The target is a bacterial HicB family antitoxin from a type II toxin-antitoxin system.

Target sequence: MERIEIELLAPTVIRMPGRRFPGVVVQGDSLSIIRSEVAEVTTLCAQGEVGEALESAQYLLAKLDEILGYYEDVLAGHGIDRPY

Starting antibody Fv, numbered sequentially along each chain: VH: QVQLVESGGGVVRPGRSLRLSCAASGFTFRHRGMNWVRQAPGKGLEWVAYIAPYGVGQYYRDSVKGRFTISRDDSKNTLYLQMNSLRTEDTAVYYCARSPEESFIYGGYLYYMDVWGLGTTVTVSS VL: DIVMTQSPLSLSVTPGEPASISCRSSQSVNFGGLINKLDWYLQKPGHSPQLLIYLASNRFSGVPDRFSGSGSGTEYTLKISRVEAEDVGVYYCMQSLEFPLTFGQGTKLEIK

Folding the sequences together gives this model.
Amino acid sequence: MERIEIELLAPTVIRMPGRRFPGVVVQGDSLSIIRSEVAEVTTLCAQGEVGEALESAQYLLAKLDEILGYYEDVLAGHGIDRPY
Amino acid sequence: QVQLVESGGGVVRPGRSLRLSCAASGFTFRHRGMNWVRQAPGKGLEWVAYIAPYGVGQYYRDSVKGRFTISRDDSKNTLYLQMNSLRTEDTAVYYCARSPEESFIYGGYLYYMDVWGLGTTVTVSS
Amino acid sequence: DIVMTQSPLSLSVTPGEPASISCRSSQSVNFGGLINKLDWYLQKPGHSPQLLIYLASNRFSGVPDRFSGSGSGTEYTLKISRVEAEDVGVYYCMQSLEFPLTFGQGTKLEIK
Repeated sequence: MERIEIELLAPTVIRMPGRRFPGVVVQGDSLSIIRSEVAEVTTLCAQGEVGEALESAQYLLAKLDEILGYYEDVLAGHGIDRPY
Repeated sequence: QVQLVESGGGVVRPGRSLRLSCAASGFTFRHRGMNWVRQAPGKGLEWVAYIAPYGVGQYYRDSVKGRFTISRDDSKNTLYLQMNSLRTEDTAVYYCARSPEESFIYGGYLYYMDVWGLGTTVTVSS
Repeated sequence: DIVMTQSPLSLSVTPGEPASISCRSSQSVNFGGLINKLDWYLQKPGHSPQLLIYLASNRFSGVPDRFSGSGSGTEYTLKISRVEAEDVGVYYCMQSLEFPLTFGQGTKLEIK
């Protein structure tokens, strides 16, 4: 097992060695749910269910907005400009 | 308007099987982790099993592993507990309970239970 | 498994007086140094459990503000600032950090 030093800015926001900007840590089980959300959108699209597909996609977008909003708040709290 | 209704309880002899159902309404069922919690007569609460949103993972207390199966049918908004090889110590009221949506800010999955059903009674006796 | 220990197991309170219930875990239920995965439930006589406090200190929707939660690490407290007759029942803490989810043994609250 290799050990490295990381900078912990918040429980899910870290800076890897040699990186200018922090990254986001997504737990594997949470990532699996994100994948399932995308799969739902694609299934609904394939079925021609445009309204339901849009609602599903908007739900996924809101989750990503929550993650990025938190990331941005953490960066601002540490005086780090957003990388985007 | 959010509601969980359990069914399928009954009186059975040891070694037999029962299937519990929990009908969900008033919320987007597939987005929520779901739990079974039981309470033996005169006793405290005991968590039994959890199934993640979209059914991507299942977890059980040790005493029911290999005998009980938690499952969900998201198209029918229904949670199930298949209980095989029932024992007298499985006698309890079984509650269906909903966990909140995951939140990245709180570390992902949240397992507290914000909505509970009324329960269904399982009695295992000779 | 994380063992949750409640004290007292029984509590008799004069209406209008405060009440305090403790919950101790066999290991820290803190996630990431910030989030205490400890929740409180009330089971009124003849009813199913209901959520009172989630993540140690957050009052669930519709729960009166006389209920408050506090604590960190392995020590948690539920306080009722002025006990009312409707508060009678059994109070459970539960850790929600890891499976299996585990409850305390319950604290029965009665009115004197």

All structures and outcomes are computed predictions that have not been tested experimentally.

If the binder is given heavy Pro53Gly/Glu102Ile, it is predicted to bind about as well as the starting design, which remains the running best. Gly53 loses most of the proline's contact with target Ile33. Ile102 gives up a hydrogen bond to target Ser30 but lies against Ser30 and Ile33, so the gains and losses may offset each other.

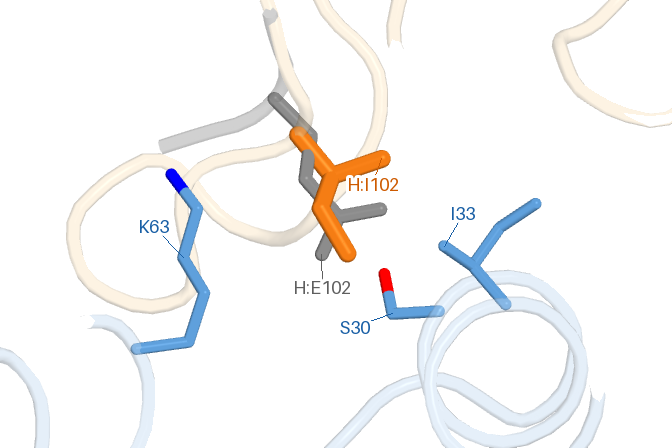
Heavy Glu102Ile is shown with target Ser30, Ile33 and Lys63, with the old side chain gray, the new one orange and the target residues blue. Each close-up shows one of several predicted models, with close polar atoms joined by dashes; the discussion ignores those that don't recur across predictions.

Heavy His31Ile/Ser103His appears detrimental to predicted binding. In the running best, heavy His31 of CDR-H1 rests against target Tyr59, and heavy Ser103 of CDR-H3 grazes target Glu66. The variant cannot be placed reliably, so its contacts are unknown, and neither substitution can be blamed alone.

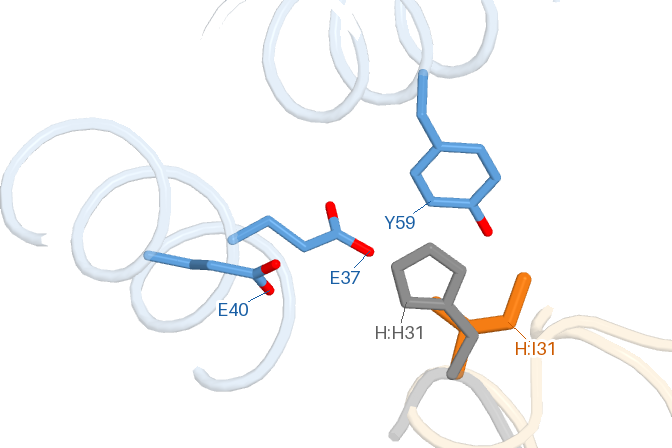
Heavy His31Ile is shown with target Glu37, Glu40 and Tyr59.

By the model's reckoning, the heavy His31Trp variant is about as good a binder as the running best. Tryptophan keeps the contact with target Tyr59, and neighboring heavy Arg30 adds a hydrogen bond to target Ser56. One flat ring seems able to replace another here, with no advantage from the extra size.

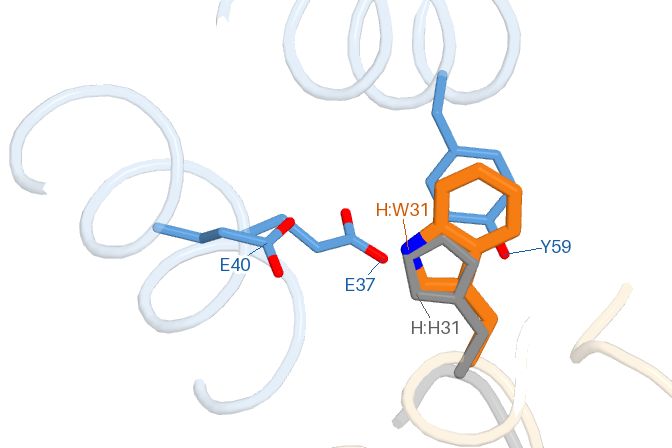
Heavy His31Trp is shown with target Glu37, Glu40 and Tyr59.

Given heavy His31Met, the binder is expected to bind the target worse. No dependable placement emerges for this variant. Since histidine and tryptophan both serve, a flexible thioether may be a poorer partner for target Tyr59 than a flat group.

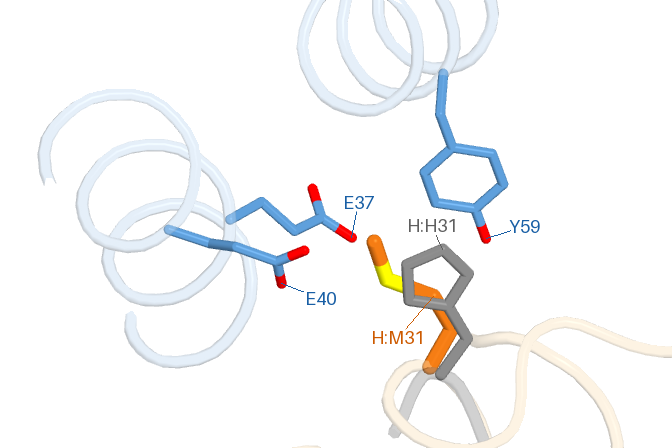
Heavy His31Met is shown with target Glu37, Glu40 and Tyr59.

Heavy His31Arg/Ala52Leu appears beneficial to modelled binding, and both substitutions are carried forward. Arg31 stays against target Tyr59 and adds a salt bridge to target Glu55, as suits its flat, positively charged guanidinium group. In CDR-H2, Leu52 brushes target Asp29, whereas alanine has no consistent contact. Either substitution could account for the gain.

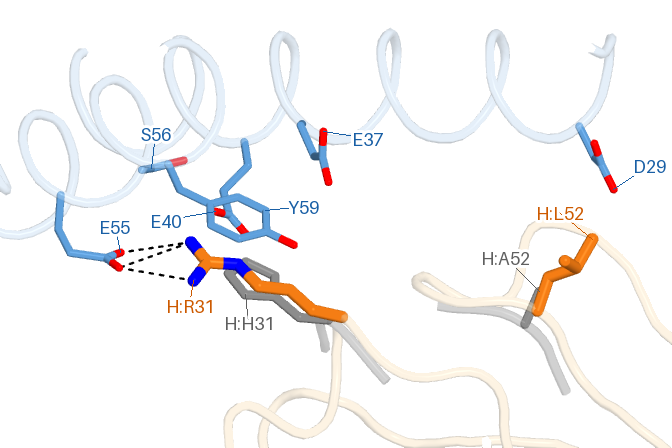
Heavy His31Arg/Ala52Leu is shown with target Asp29, Glu55 and Tyr59.

The model rates the heavy Tyr54Lys/Ile105Tyr variant a weaker binder than the running best. Lys54 trades the tyrosine's packing against target Ile33, Ser36 and Glu37 for salt bridges to Glu37 and Glu40. Tyr105 retains contact with target Tyr70, reaches Glu66 and hydrogen-bonds to Asp73. The new polar contacts may not repay the lost packing, although the two effects are not separated.

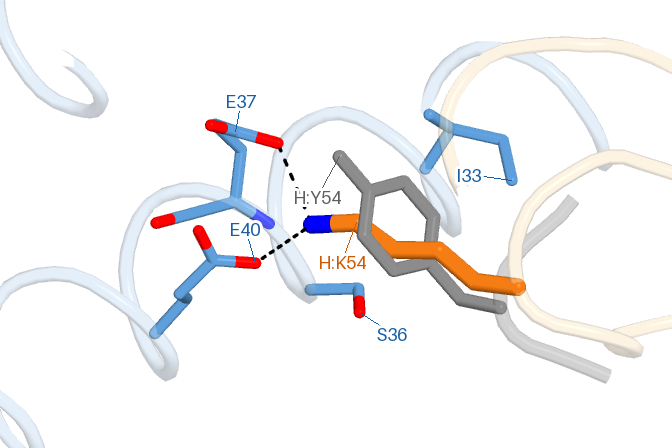
Heavy Tyr54Lys is shown with target Ile33, Ser36, Glu37 and Glu40.

If the binder is given heavy Tyr54Ser, it is predicted to bind far worse. The complex is too uncertain for new contacts to be assigned. Serine keeps a hydroxyl but lacks the ring that covers target Ile33, Ser36 and Glu37, suggesting that this helical surface needs a broad side chain.

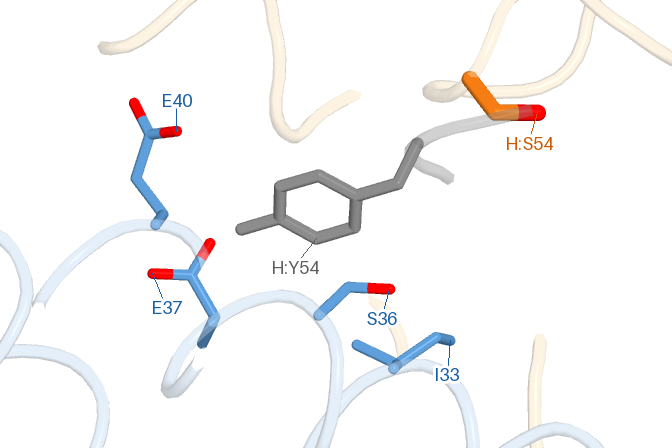
Heavy Tyr54Ser is shown with target Ile33, Ser36, Glu37 and Glu40.

Heavy Arg30Leu appears detrimental to computed binding. In CDR-H1, Arg30 forms salt bridges with target Glu40 and Glu55, whereas leucine only skims Glu40. The likely cost is the loss of a positive charge facing this acidic patch.

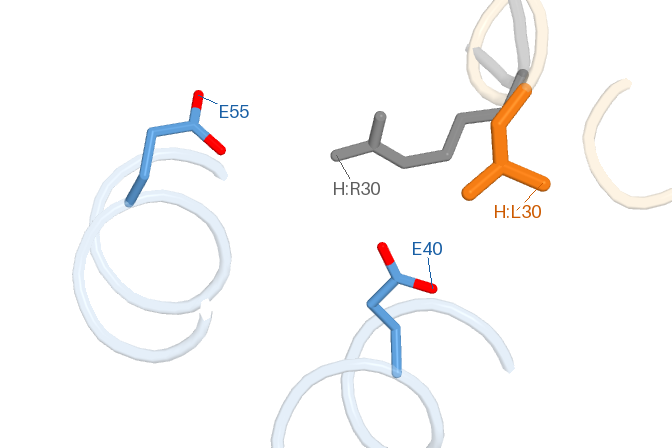
Heavy Arg30Leu is shown with target Glu40 and Glu55.

By the model's reckoning, the heavy Ile105Arg variant is a stronger binder than the running best, which it replaces. Both side chains lie against target Tyr70. Elsewhere, heavy Phe104 gains contact with target Val25, and light Phe31 leaves target Pro11. Arginine may suit the acidic surroundings, but these contacts do not clearly explain the gain.

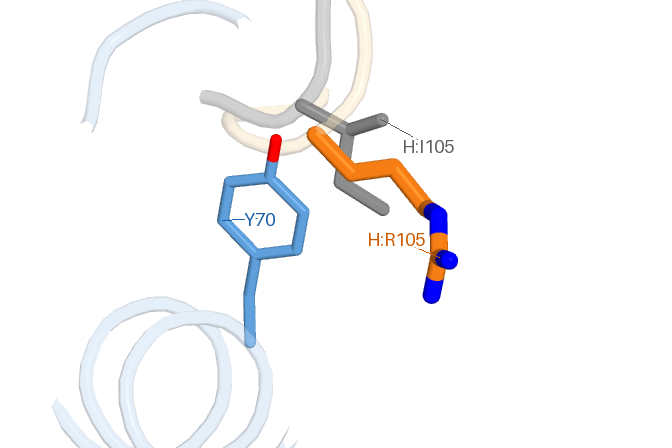
Heavy Ile105Arg is shown with target Tyr70.

With light Gly32Leu, the binder is expected to bind better, and the substitution is kept. Glycine in CDR-L1 scarcely reaches target Leu8, while leucine settles against this strand residue, plausibly burying more nonpolar surface. Hydrogen bonds also form between heavy Glu101 and target Tyr59, and between the heavy Phe104 backbone and target Thr12.

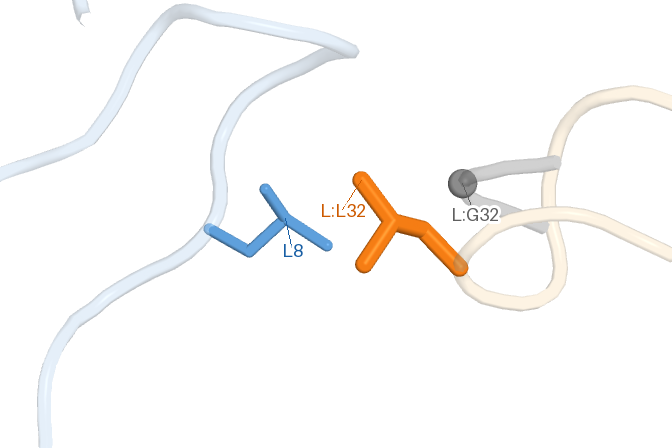
Light Gly32Leu is shown with target Leu8.

Heavy Arg31His appears inconsequential for predicted binding, so Arg31 stays. Histidine preserves the contact with target Tyr59 but loses the salt bridge to target Glu55. That bridge seems dispensable in this background, which hints that heavy Leu52 contributes to the earlier joint gain.

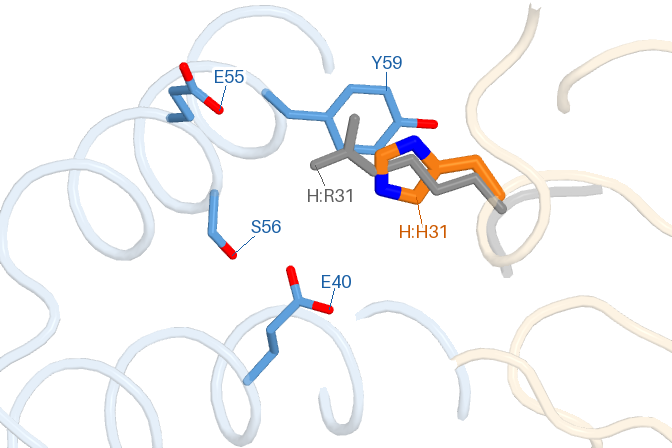
Heavy Arg31His is shown with target Glu55 and Tyr59.

In the model's estimate, the heavy Arg31Pro variant is a weaker binder than the running best. Proline still meets target Tyr59, but the bridge to target Glu55 disappears, as does the hydrogen bond from heavy Glu101 to Tyr59. Because histidine does without the bridge, proline's constrained backbone or lack of a flat face is a likelier cause.

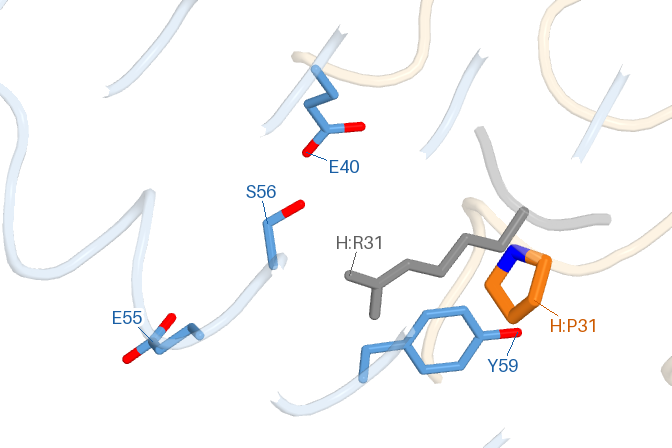
Heavy Arg31Pro is shown with target Glu55 and Tyr59.

If the binder is given heavy Tyr54Leu, it is predicted to bind far worse. Leucine keeps the contacts with target Ile33 and Ser36 but not Glu37, and heavy Leu52 also parts from Ile33. Hydrophobicity alone seems insufficient, perhaps because a branched side chain cannot cover the helix as tyrosine does.

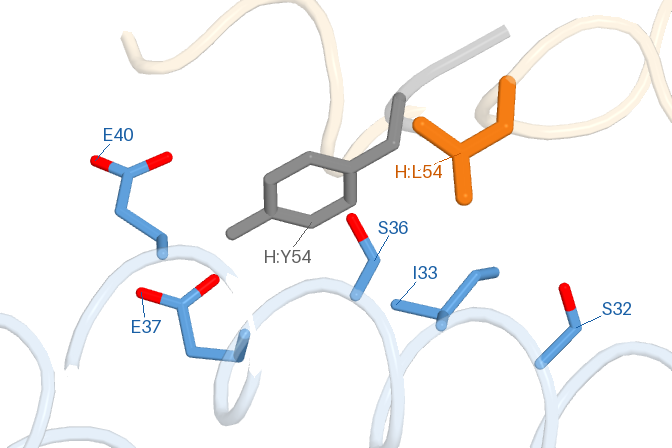
Heavy Tyr54Leu is shown with target Ile33, Ser36 and Glu37.

The combination heavy Phe104His/light Leu32Arg appears detrimental to modelled binding. His104 adds hydrogen bonds with target Thr12 and Glu66 but loses the phenylalanine's contacts with target Val24 and Val26. Arg32 moves from target Leu8 to Pro11, and a salt bridge between heavy Arg105 and target Asp73 is lost. Both substitutions put polar groups at nonpolar sites, so either could be responsible.

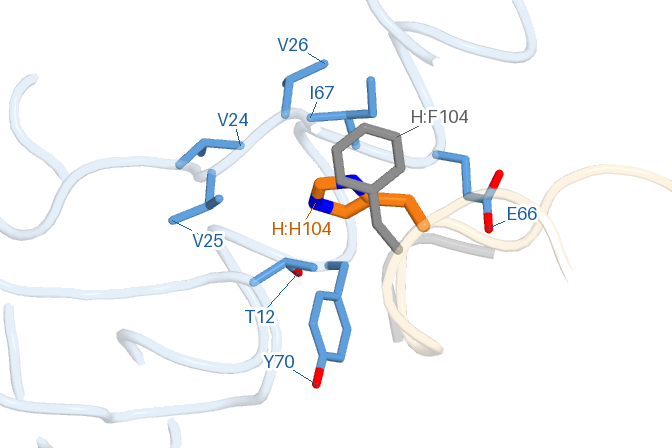
Heavy Phe104His is shown with target Thr12, Val24, Val26, Glu66, Ile67 and Tyr70.

By the model's reckoning, the heavy Phe104Tyr variant roughly matches the running best, and Phe104 is retained. Tyrosine keeps the backbone hydrogen bond to target Thr12 and sits among Thr12, Val24, Ile67 and Tyr70, losing only Val26. The site seems to tolerate a hydroxyl when the six-membered ring is preserved.

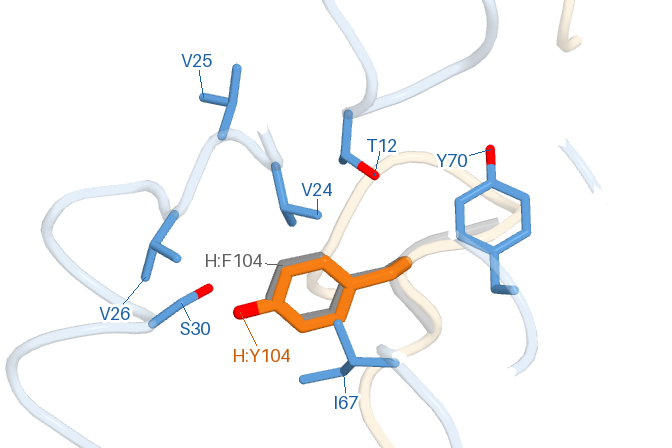
Heavy Phe104Tyr is shown with target Thr12, Val24, Val26, Ile67 and Tyr70.

Given heavy Pro53Ala/Tyr54Phe, the binder is expected to bind worse. Ala53 still touches target Ile33, and Phe54 covers the same target residues as tyrosine, so the local contacts do not explain the decline. The proline's rigidity or the tyrosine's hydroxyl may matter, as may a lost hydrogen bond between heavy Glu101 and target Tyr59.

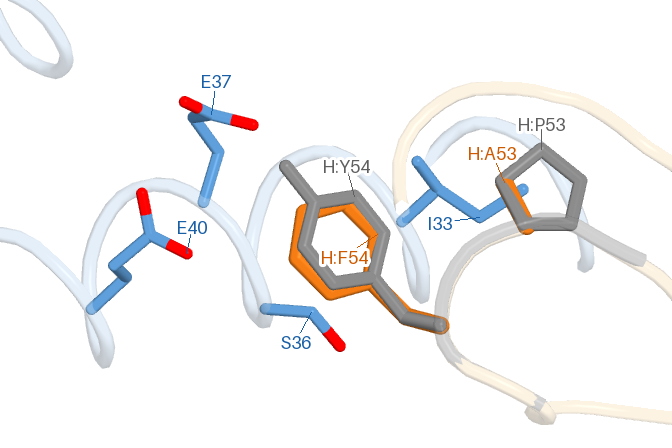
Heavy Pro53Ala/Tyr54Phe is shown with target Ile33, Ser36, Glu37 and Glu40.

The combination heavy Tyr109Leu/light Phe31Tyr appears beneficial to predicted binding and is adopted. Heavy Leu109 keeps the contact with target Ile33 and exchanges Ser30 for Asp29. Light Tyr31 just reaches target Gln27, where phenylalanine has no stable contact. Light Leu32 gains target Pro11, while heavy Phe104 loses target Tyr70. The loops may fit better overall, but neither substitution can be credited alone.

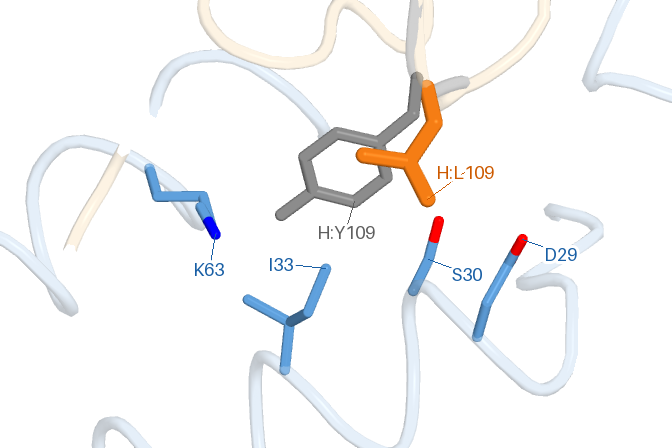
Heavy Tyr109Leu is shown with target Asp29, Ser30, Ile33 and Lys63.

The best design overall carries heavy His31Arg/Ala52Leu/Ile105Arg/Tyr109Leu and light Phe31Tyr/Gly32Leu. It is predicted to bind far better than the starting design, and its interface is modelled with confidence.

Final sequence: VH: QVQLVESGGGVVRPGRSLRLSCAASGFTFRRRGMNWVRQAPGKGLEWVAYILPYGVGQYYRDSVKGRFTISRDDSKNTLYLQMNSLRTEDTAVYYCARSPEESFRYGGLLYYMDVWGLGTTVTVSS VL: DIVMTQSPLSLSVTPGEPASISCRSSQSVNYLGLINKLDWYLQKPGHSPQLLIYLASNRFSGVPDRFSGSGSGTEYTLKISRVEAEDVGVYYCMQSLEFPLTFGQGTKLEIK

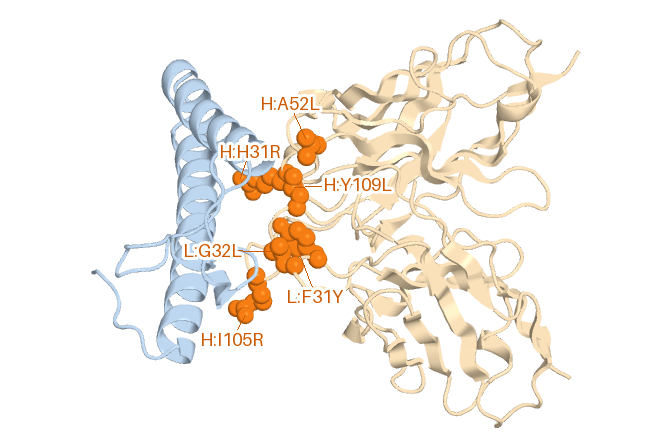
The final complex is shown with the target pale blue, the binder pale orange and the side chains that differ from the start as orange spheres.

Against this target, the predictions favor aromatic and aliphatic packing flanked by positive charge. They prefer tyrosine at heavy 54, across target Ile33, Ser36 and Glu37, and phenylalanine or tyrosine at heavy 104, near target Val24 and Ile67. They also favor leucine at light 32 against target Leu8, arginine at heavy 30 facing target Glu40 and Glu55, and arginine at heavy 105 beside target Tyr70. Heavy 31 accepts a flat group against target Tyr59, whether histidine, tryptophan or arginine. Heavy Leu52, heavy Leu109 and light Tyr31 are supported only as members of paired substitutions.

The predictions weigh most against serine or leucine at heavy 54, followed by leucine at heavy 30 and methionine or proline at heavy 31. Variants that trade ring packing for extra salt bridges or hydrogen bonds also fare worse, although each carries a second substitution.